# Side-chain substitutions in a minibinder against a Bacteroidota restriction endonuclease domain-containing protein

The target was a restriction endonuclease domain-containing protein from Bacteroidota.

Target sequence: MNDNLIIMGVNAPRIHQAIIAKLIYGLTDLYLKAHTQLFPYPETMVDESQTSPAPDVLLVNTQTDLTRAIIEITHTQGVKKDAQKLQELMQVYDIPEGFVYDYKLGIWYKFNLSNGEQKENASWCDAAGVDLAKLLF

Starting minibinder sequence: MSRREEARRRRRLERRRLAEEEWAELIEIAHFLAERGADDDELAELFMEYLAVFREARRRGDLRGAVERVRARKRRLRRRR

Co-folded model of the target and the binder:
């Protein structure tokens, strides 16, 4: 039995939810002010008809109804696994941008559908025209 | 596009409209609280509360009721002046 089976205390769910909440607030505010065409959805399946995974945040273009970005909020220990799952989801649904945020270290990782991991400007979402890190005040 | 696909699209659009309405009301509450001195952590707590409300309303298929709860809270906050 692996002693790491000790669950990250109940506090991990609160900080995870707080970060999702800040992203939803900031992105919805930008959408309502017409600074972006992308609308954020928390904890929503990419495709309900296929019972797809439900990333922590989806960014959907309201004119095309296509998911343009997905964001996962992850503890350091889960970054590698969640990045792999996120990239697989991007391939299945043709999602151009994906982000993993390590909430313990405060590090953004960005993945492009066409080019893989992007190390420069890893919190900048091209489709939304916004730096996601600035929404985590 | 088949009739089944059209029905799914219409349901998605209606859910999006209801979500936009709910978030717009919540943002008004957040701005009201910010004007009265709420800091960023307090605003995040507000949105965490309503993420839970949204999740439950989506499970029950009652997004309209969730919008009304936000509106009721907005009305109560404005009366307490």
């Amino acid at each position: 039995m692996n002693d790491n089976l000790i669950i990250m205390g109940v506090n991990a769910p609160r900080i995870h939810q707080a970060i999702i909440a800040k992203l939803i607030y900031g992105l919805t505010d930008l959408y309502l002010k017409a600074h972006t065409q992308l609308f954020p959805y928390p904890e929503t399946m990419v495709d309900e008809s296929q019972t797809s995974p439900a990333p922590d945040v989806l960014l959907v273009n309201t004119q095309t109804d296509l998911t343009r970005a997905i964001i996962e909020i992850t503890h350091t220990q889960g970054v590698k696994k969640d990045a792999q799952k996120l990239q697989e989801l991007m391939q299945v649904y043709d999602i151009p941008e994906g982000f993993v945020y390590d909430y313990k270290l405060g590090i953004w990782y960005k993945f492009n559908l066409s080019n893989g991991e992007q190390k420069e400007n890893a919190s900048w979402c091209d489709a939304a025209g916004v730096d996601l890190a600035k929404l985590l005040f | 596009m088949s009739r089944r696909e059209e029905a799914r699209r219409r349901r998605r659009l209606e859910r999006r409209r209801l979500a936009e309405e709910e978030w717009a009301e919540l943002i008004e509450i957040a701005h009201f609280l910010a004007e009265r001195g709420a800091d960023d952590d307090e605003l995040a707590e507000l949105f965490m509360e309503y993420l839970a409300v949204f999740r439950e309303a989506r499970r029950r298929g009652d997004l309209r009721g969730a919008v009304e709860r936000v509106r009721a809270r907005k009305r109560r906050l404005r009366r307490r002046r």

All structures and binding effects described here were computed rather than measured.

## M48→A

With M48→A, predicted affinity decreased sharply. In the starting design, our incumbent, M48 on the binder's second helix lay against the target's helical residues R14, Q17 and A18. The mutant could not be placed on the target with confidence. Alanine keeps only a methyl group, so it probably left bare the surface that methionine had covered.

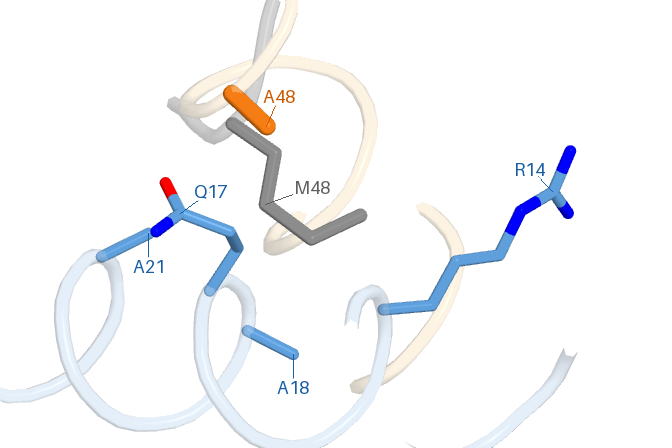
M48→A beside target R14, Q17, A18 and A21, with the old side chain in gray, the new one in orange and target residues in blue. Throughout, dashed lines are the polar contacts of just the one model drawn; only those that persist from model to model count as bonds in the text.

## M48→V

M48→V also came out behind the incumbent in the prediction, and its binding geometry was uncertain. Valine is hydrophobic, like methionine, but it is short and branches next to the backbone. Hydrophobicity alone, it seems, was not enough: covering target R14, Q17 and A18 may take a long, flexible side chain.

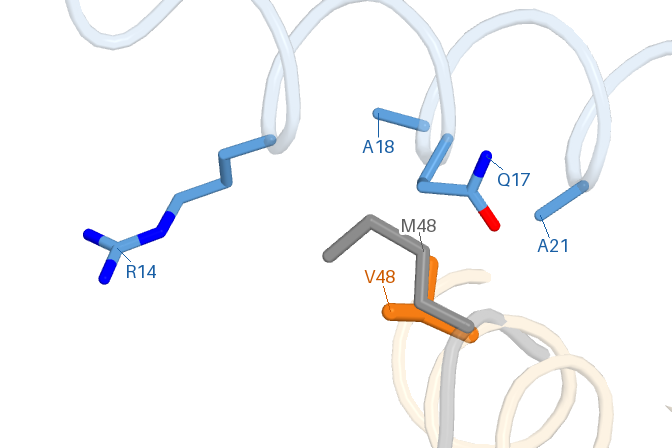
M48→V with target R14, Q17, A18 and A21.

## H31→F/F47→I

The double mutant H31→F/F47→I was much less likely to bind, by the model, and yielded no reliable complex. Binder H31, on the first helix, had only grazed target Y25 and D29, whereas F47, on the second, rested on target A21 and Y25. Losing that aromatic ring is a plausible explanation, but with both substitutions made together we cannot assign the loss to either.

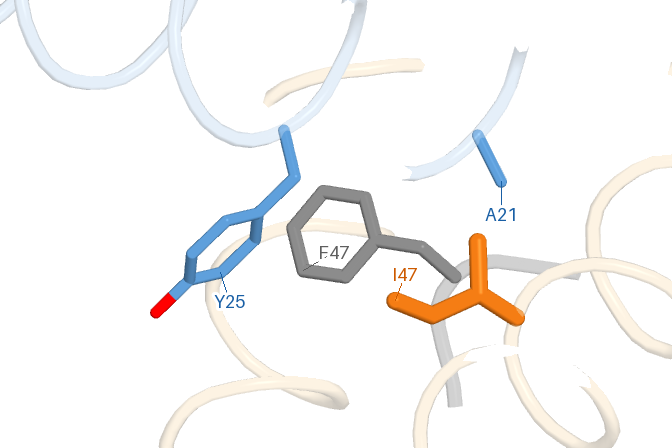
F47→I with target A21 and Y25.

## L51→V

L51→V was expected to reduce affinity. Binder L51, roughly a helical turn beyond M48, nestled against target I20, A21 and P42, a nonpolar patch where a helix meets a strand. No dependable arrangement emerged for the mutant. Valine is one carbon shorter and less comfortable in a helix, so it may have fallen short of that patch.

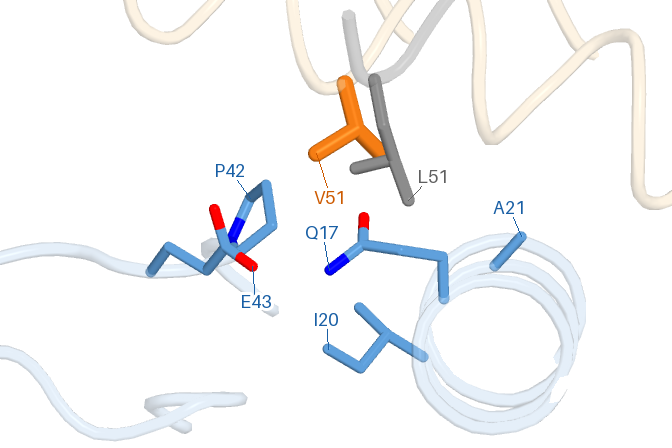
L51→V with target Q17, I20, A21, P42 and E43.

## E45→A

Predicted affinity decreased with E45→A, and the model was unsure where the binder sat. E45, on the binder's second helix, had formed a salt bridge with target R14. Alanine has no charge to offer that arginine, and since it suits helices well, the missing ion pair is the likelier cause.

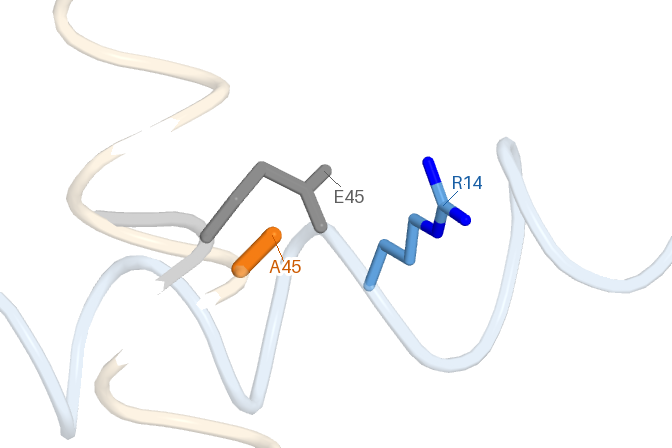
E45→A with target R14.

## M48→T

M48→T fell far behind the incumbent in the prediction, again without a trustworthy placement. Threonine is shaped like valine but carries a hydroxyl, so it would bring both shorter reach and added polarity to target R14, Q17 and A18. Alanine, valine and threonine are all shorter than methionine, which suggests that length mattered here.

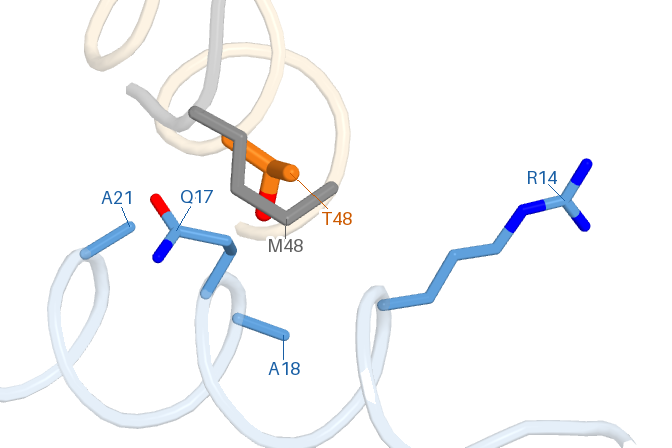
M48→T with target R14, Q17, A18 and A21.

## R58→H

By the model, R58→H made the design less likely to bind, and the complex was poorly defined. Binder R58, farther along the second helix, had hydrogen-bonded to the backbone of target E43, in a loop. Histidine can donate hydrogen bonds too, but it is shorter and mostly uncharged, and it may not have spanned the gap.

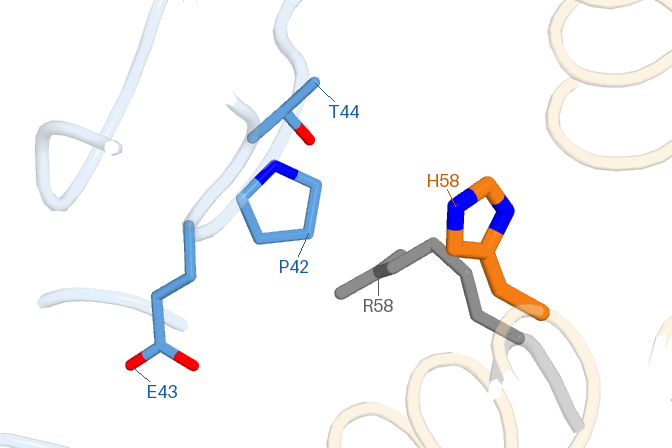
R58→H with target P42, E43 and T44.

## R12→K

R12→K left predicted affinity essentially unchanged. At this position on the binder's first helix, lysine made the same salt bridge with target D65 that arginine had. Either long, positively charged side chain apparently served. With nothing gained, the starting design remained the incumbent.

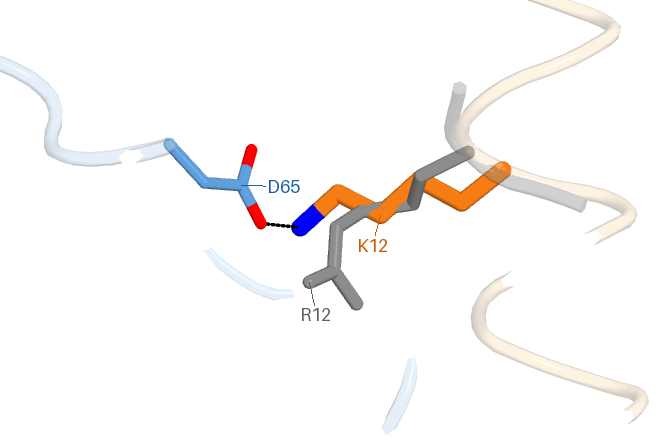
R12→K with target D65.

## A19→I

With A19→I, predicted affinity increased greatly. A19, on the binder's first helix, had touched target F39; isoleucine kept that contact and extended to Y41 on the same target strand. The larger hydrophobic side chain probably covered aromatic surface that alanine had left exposed. This mutant became the incumbent.

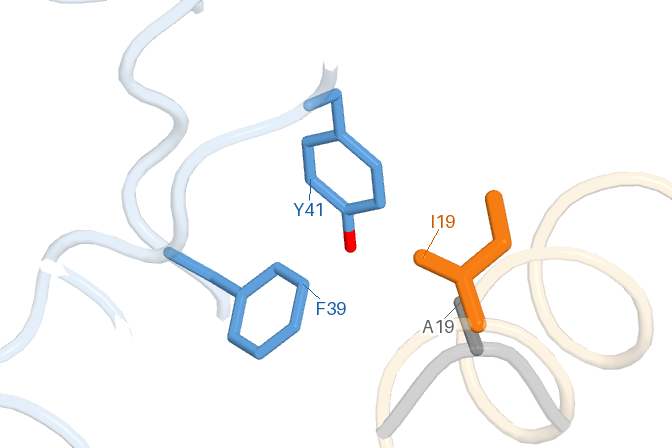
A19→I with target F39 and Y41.

## A44→P

A44→P was expected to reduce affinity severely, and no convincing bound structure emerged. Binder A44 sat within the second helix, against target K22. Proline lacks the backbone amide hydrogen that a helix needs and tends to kink it, so it may have disturbed neighboring binder residues such as E45, F47 and M48.

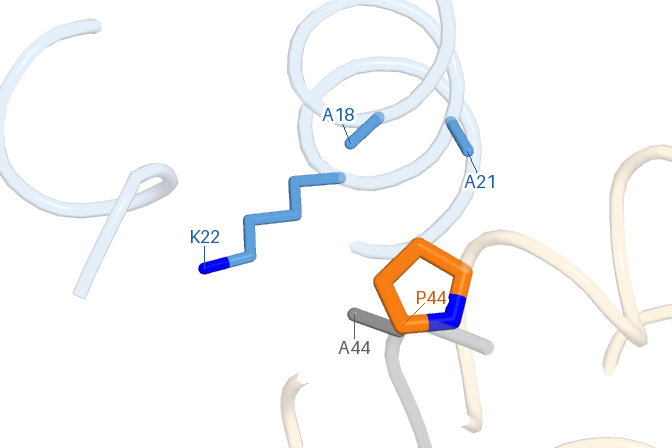
A44→P with target A18, A21 and K22.

## D40→L/V53→A

D40→L/V53→A came out far ahead in the prediction. Near the start of the binder's second helix, D40 had contacted target F137, whereas leucine lay against K22, Y25, L136 and F137. Binder D41 also gained a salt bridge with target K22, while binder L51 lost touch with target I20. Binder position 53 made no consistent target contact as either valine or alanine.

Replacing a carboxylate with leucine on a largely nonpolar patch is an attractive explanation, but neither substitution was tested alone. Both were carried into the new incumbent, alongside I19.

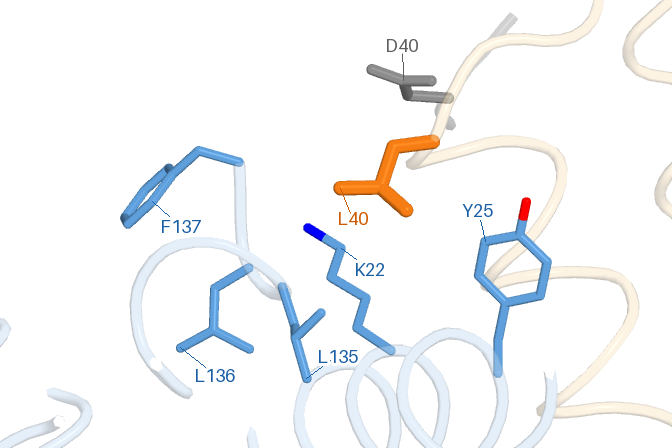
D40→L with target K22, Y25, L135, L136 and F137.

## F47→H

The F47→H mutant was far less likely to bind, by the model. In the incumbent, binder F47 lay across target A21, I24 and Y25. Histidine still touched A21 and Y25 but no longer reached I24. Its ring is smaller and more polar, and probably made a poor cover for this hydrophobic stretch of helix.

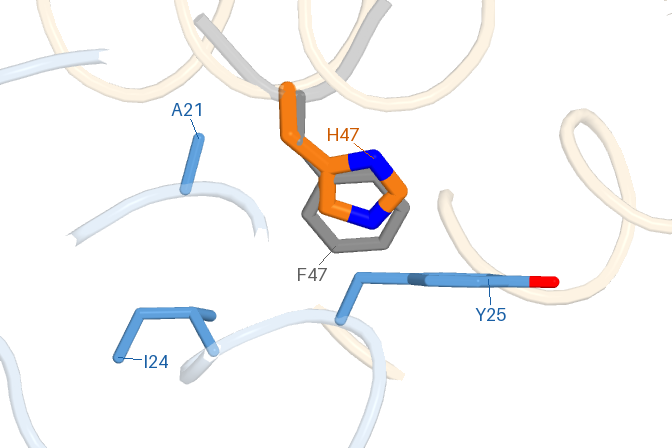
F47→H with target A21, I24 and Y25.

## L40→W

Predicted affinity decreased steeply with L40→W. Tryptophan kept leucine's contacts with target K22, Y25 and F137 and hydrogen-bonded to the backbone of target L135, but gave up L136. Elsewhere, binder R16 gained a hydrogen bond to target Y41, and binder L51 regained target I20. However, binder L43 came away from target Y25, and binder F47 from target I24. The bulky ring may have nudged the second helix out of a snug fit, at a cost the new contacts did not repay.

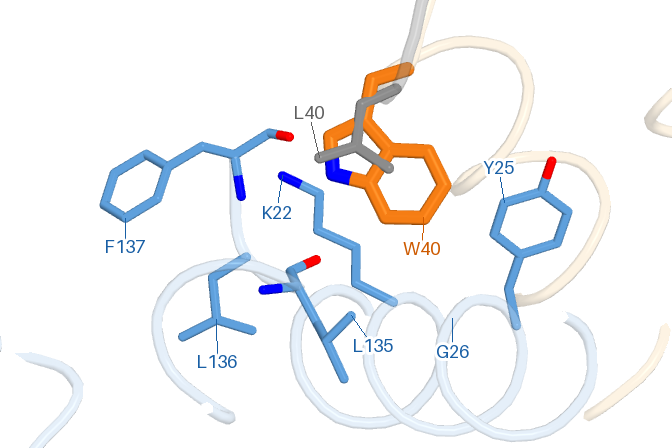
L40→W with target K22, Y25, G26, L135, L136 and F137.

## R16→S/A24→M

R16→S/A24→M, both on the binder's first helix, was expected to reduce affinity. R16 had run along target Y41 and V60 and formed a salt bridge with D65; serine merely brushed Y41. Binder A24 had rested on target L32, while methionine only skimmed target Y31. Contacts were lost at both positions, so either substitution, or both, could have been responsible.

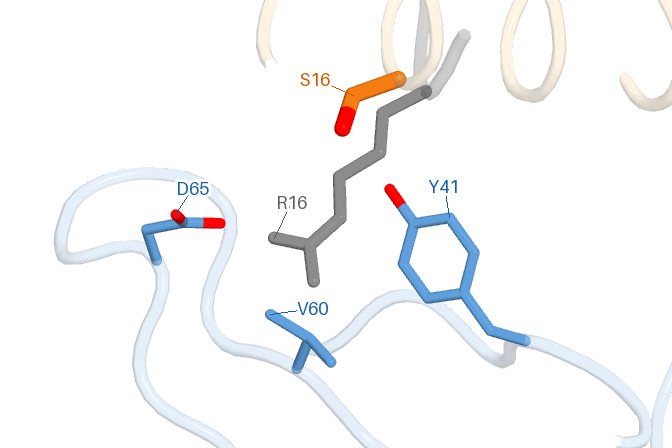
R16→S with target Y41, V60 and D65.

## L43→V

L43→V came out about level with the incumbent in the prediction. On the binder's second helix, both leucine and valine leaned on target Y25. Unlike position 51, this site tolerated the shorter side chain, perhaps because the tyrosine was within easy reach. The incumbent kept its leucine.

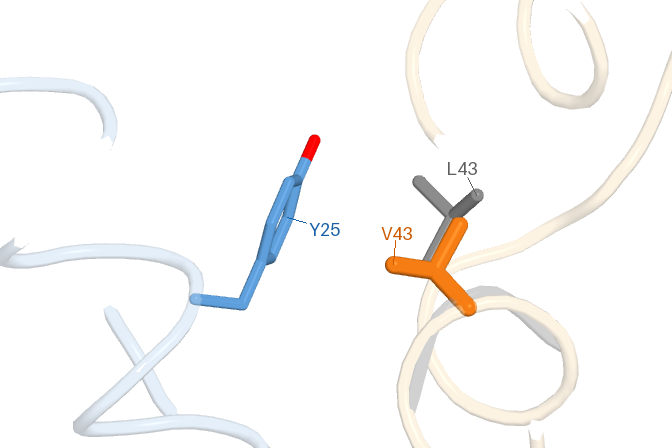
L43→V with target Y25.

## W23→L

W23→L was expected to enhance affinity. W23, on the binder's first helix, had contacted target I24, F39 and P42; leucine kept I24 and F39, and binder Y50 now met P42. Binder R16 gained a hydrogen bond to the backbone of target M45, and binder E20 settled against target Y41. Binder R58, meanwhile, lost hydrogen bonds to target T44 and the backbone of P42.

The smaller side chain may have let its neighbors seat better, so a residue's own contacts need not tell the whole story. This mutant became the incumbent.

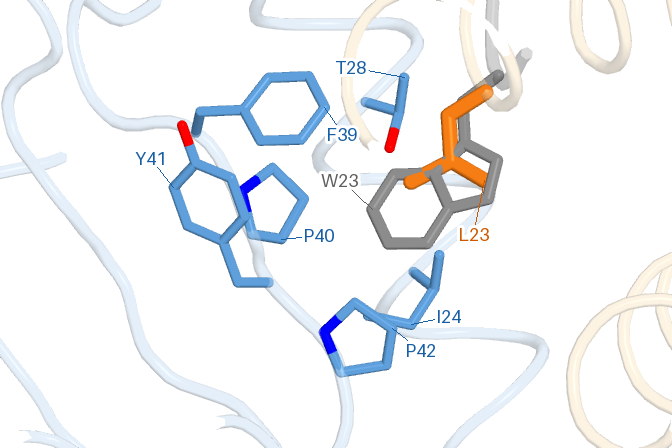
W23→L with target I24, T28, F39, P40, Y41 and P42.

## A24→I

A24→I came out behind in the prediction. Isoleucine touched target L32, just as alanine had, but on the binder's other helix Y50 and F54 both lost contact with target P42. The local contact does not explain the result, although the added bulk may have tilted the binder. The incumbent kept A24.

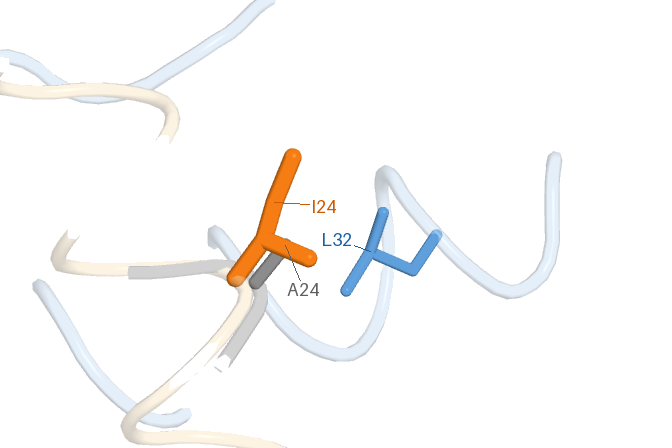
A24→I with target L32.

## The resulting design

The best design overall carried A19→I, W23→L, D40→L and V53→A. It came out far ahead of the starting design in the prediction, with a confidently modelled interface.

Final sequence: MSRREEARRRRRLERRRLIEEELAELIEIAHFLAERGADLDELAELFMEYLAAFREARRRGDLRGAVERVRARKRRLRRRR

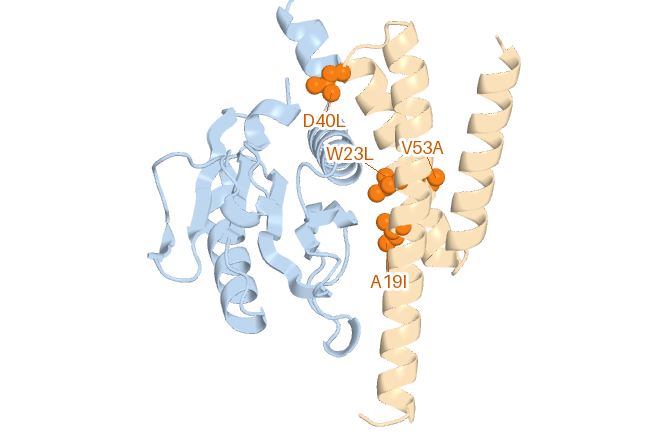
The final complex, with the target in pale blue, the binder in pale orange and side chains that differ from the start as orange spheres.

## What this target wants from a binder

The predictions favored well-fitted hydrophobic side chains along both binder helices. On the first, that meant isoleucine at 19 against target Y41, and leucine rather than tryptophan at 23 against target I24 and F39. On the second, it meant leucine at 40 by target K22, Y25, L136 and F137; phenylalanine at 47 over target A21, I24 and Y25; long, flexible methionine at 48 on target Q17 and A18; and leucine at 51 against target I20, A21 and P42. Binder position 43 accepted leucine or valine.

Around that core, the model favored complementary polar groups: glutamate at binder 45 for target R14, arginine at 58 for the backbone of target E43, and either arginine or lysine at 12 for target D65. Binder R16 also paired with D65, though its contribution was never isolated.

The predictions argued against shortening binder positions 48, 51 or 58, removing the charge at 45, placing a polar ring at 47, or putting proline at 44. They also disfavored extra bulk at 24 and tryptophan at 40. Added size was favored at 19, where the side chain reached new target surface, and disfavored where it appeared to pull other contacts apart.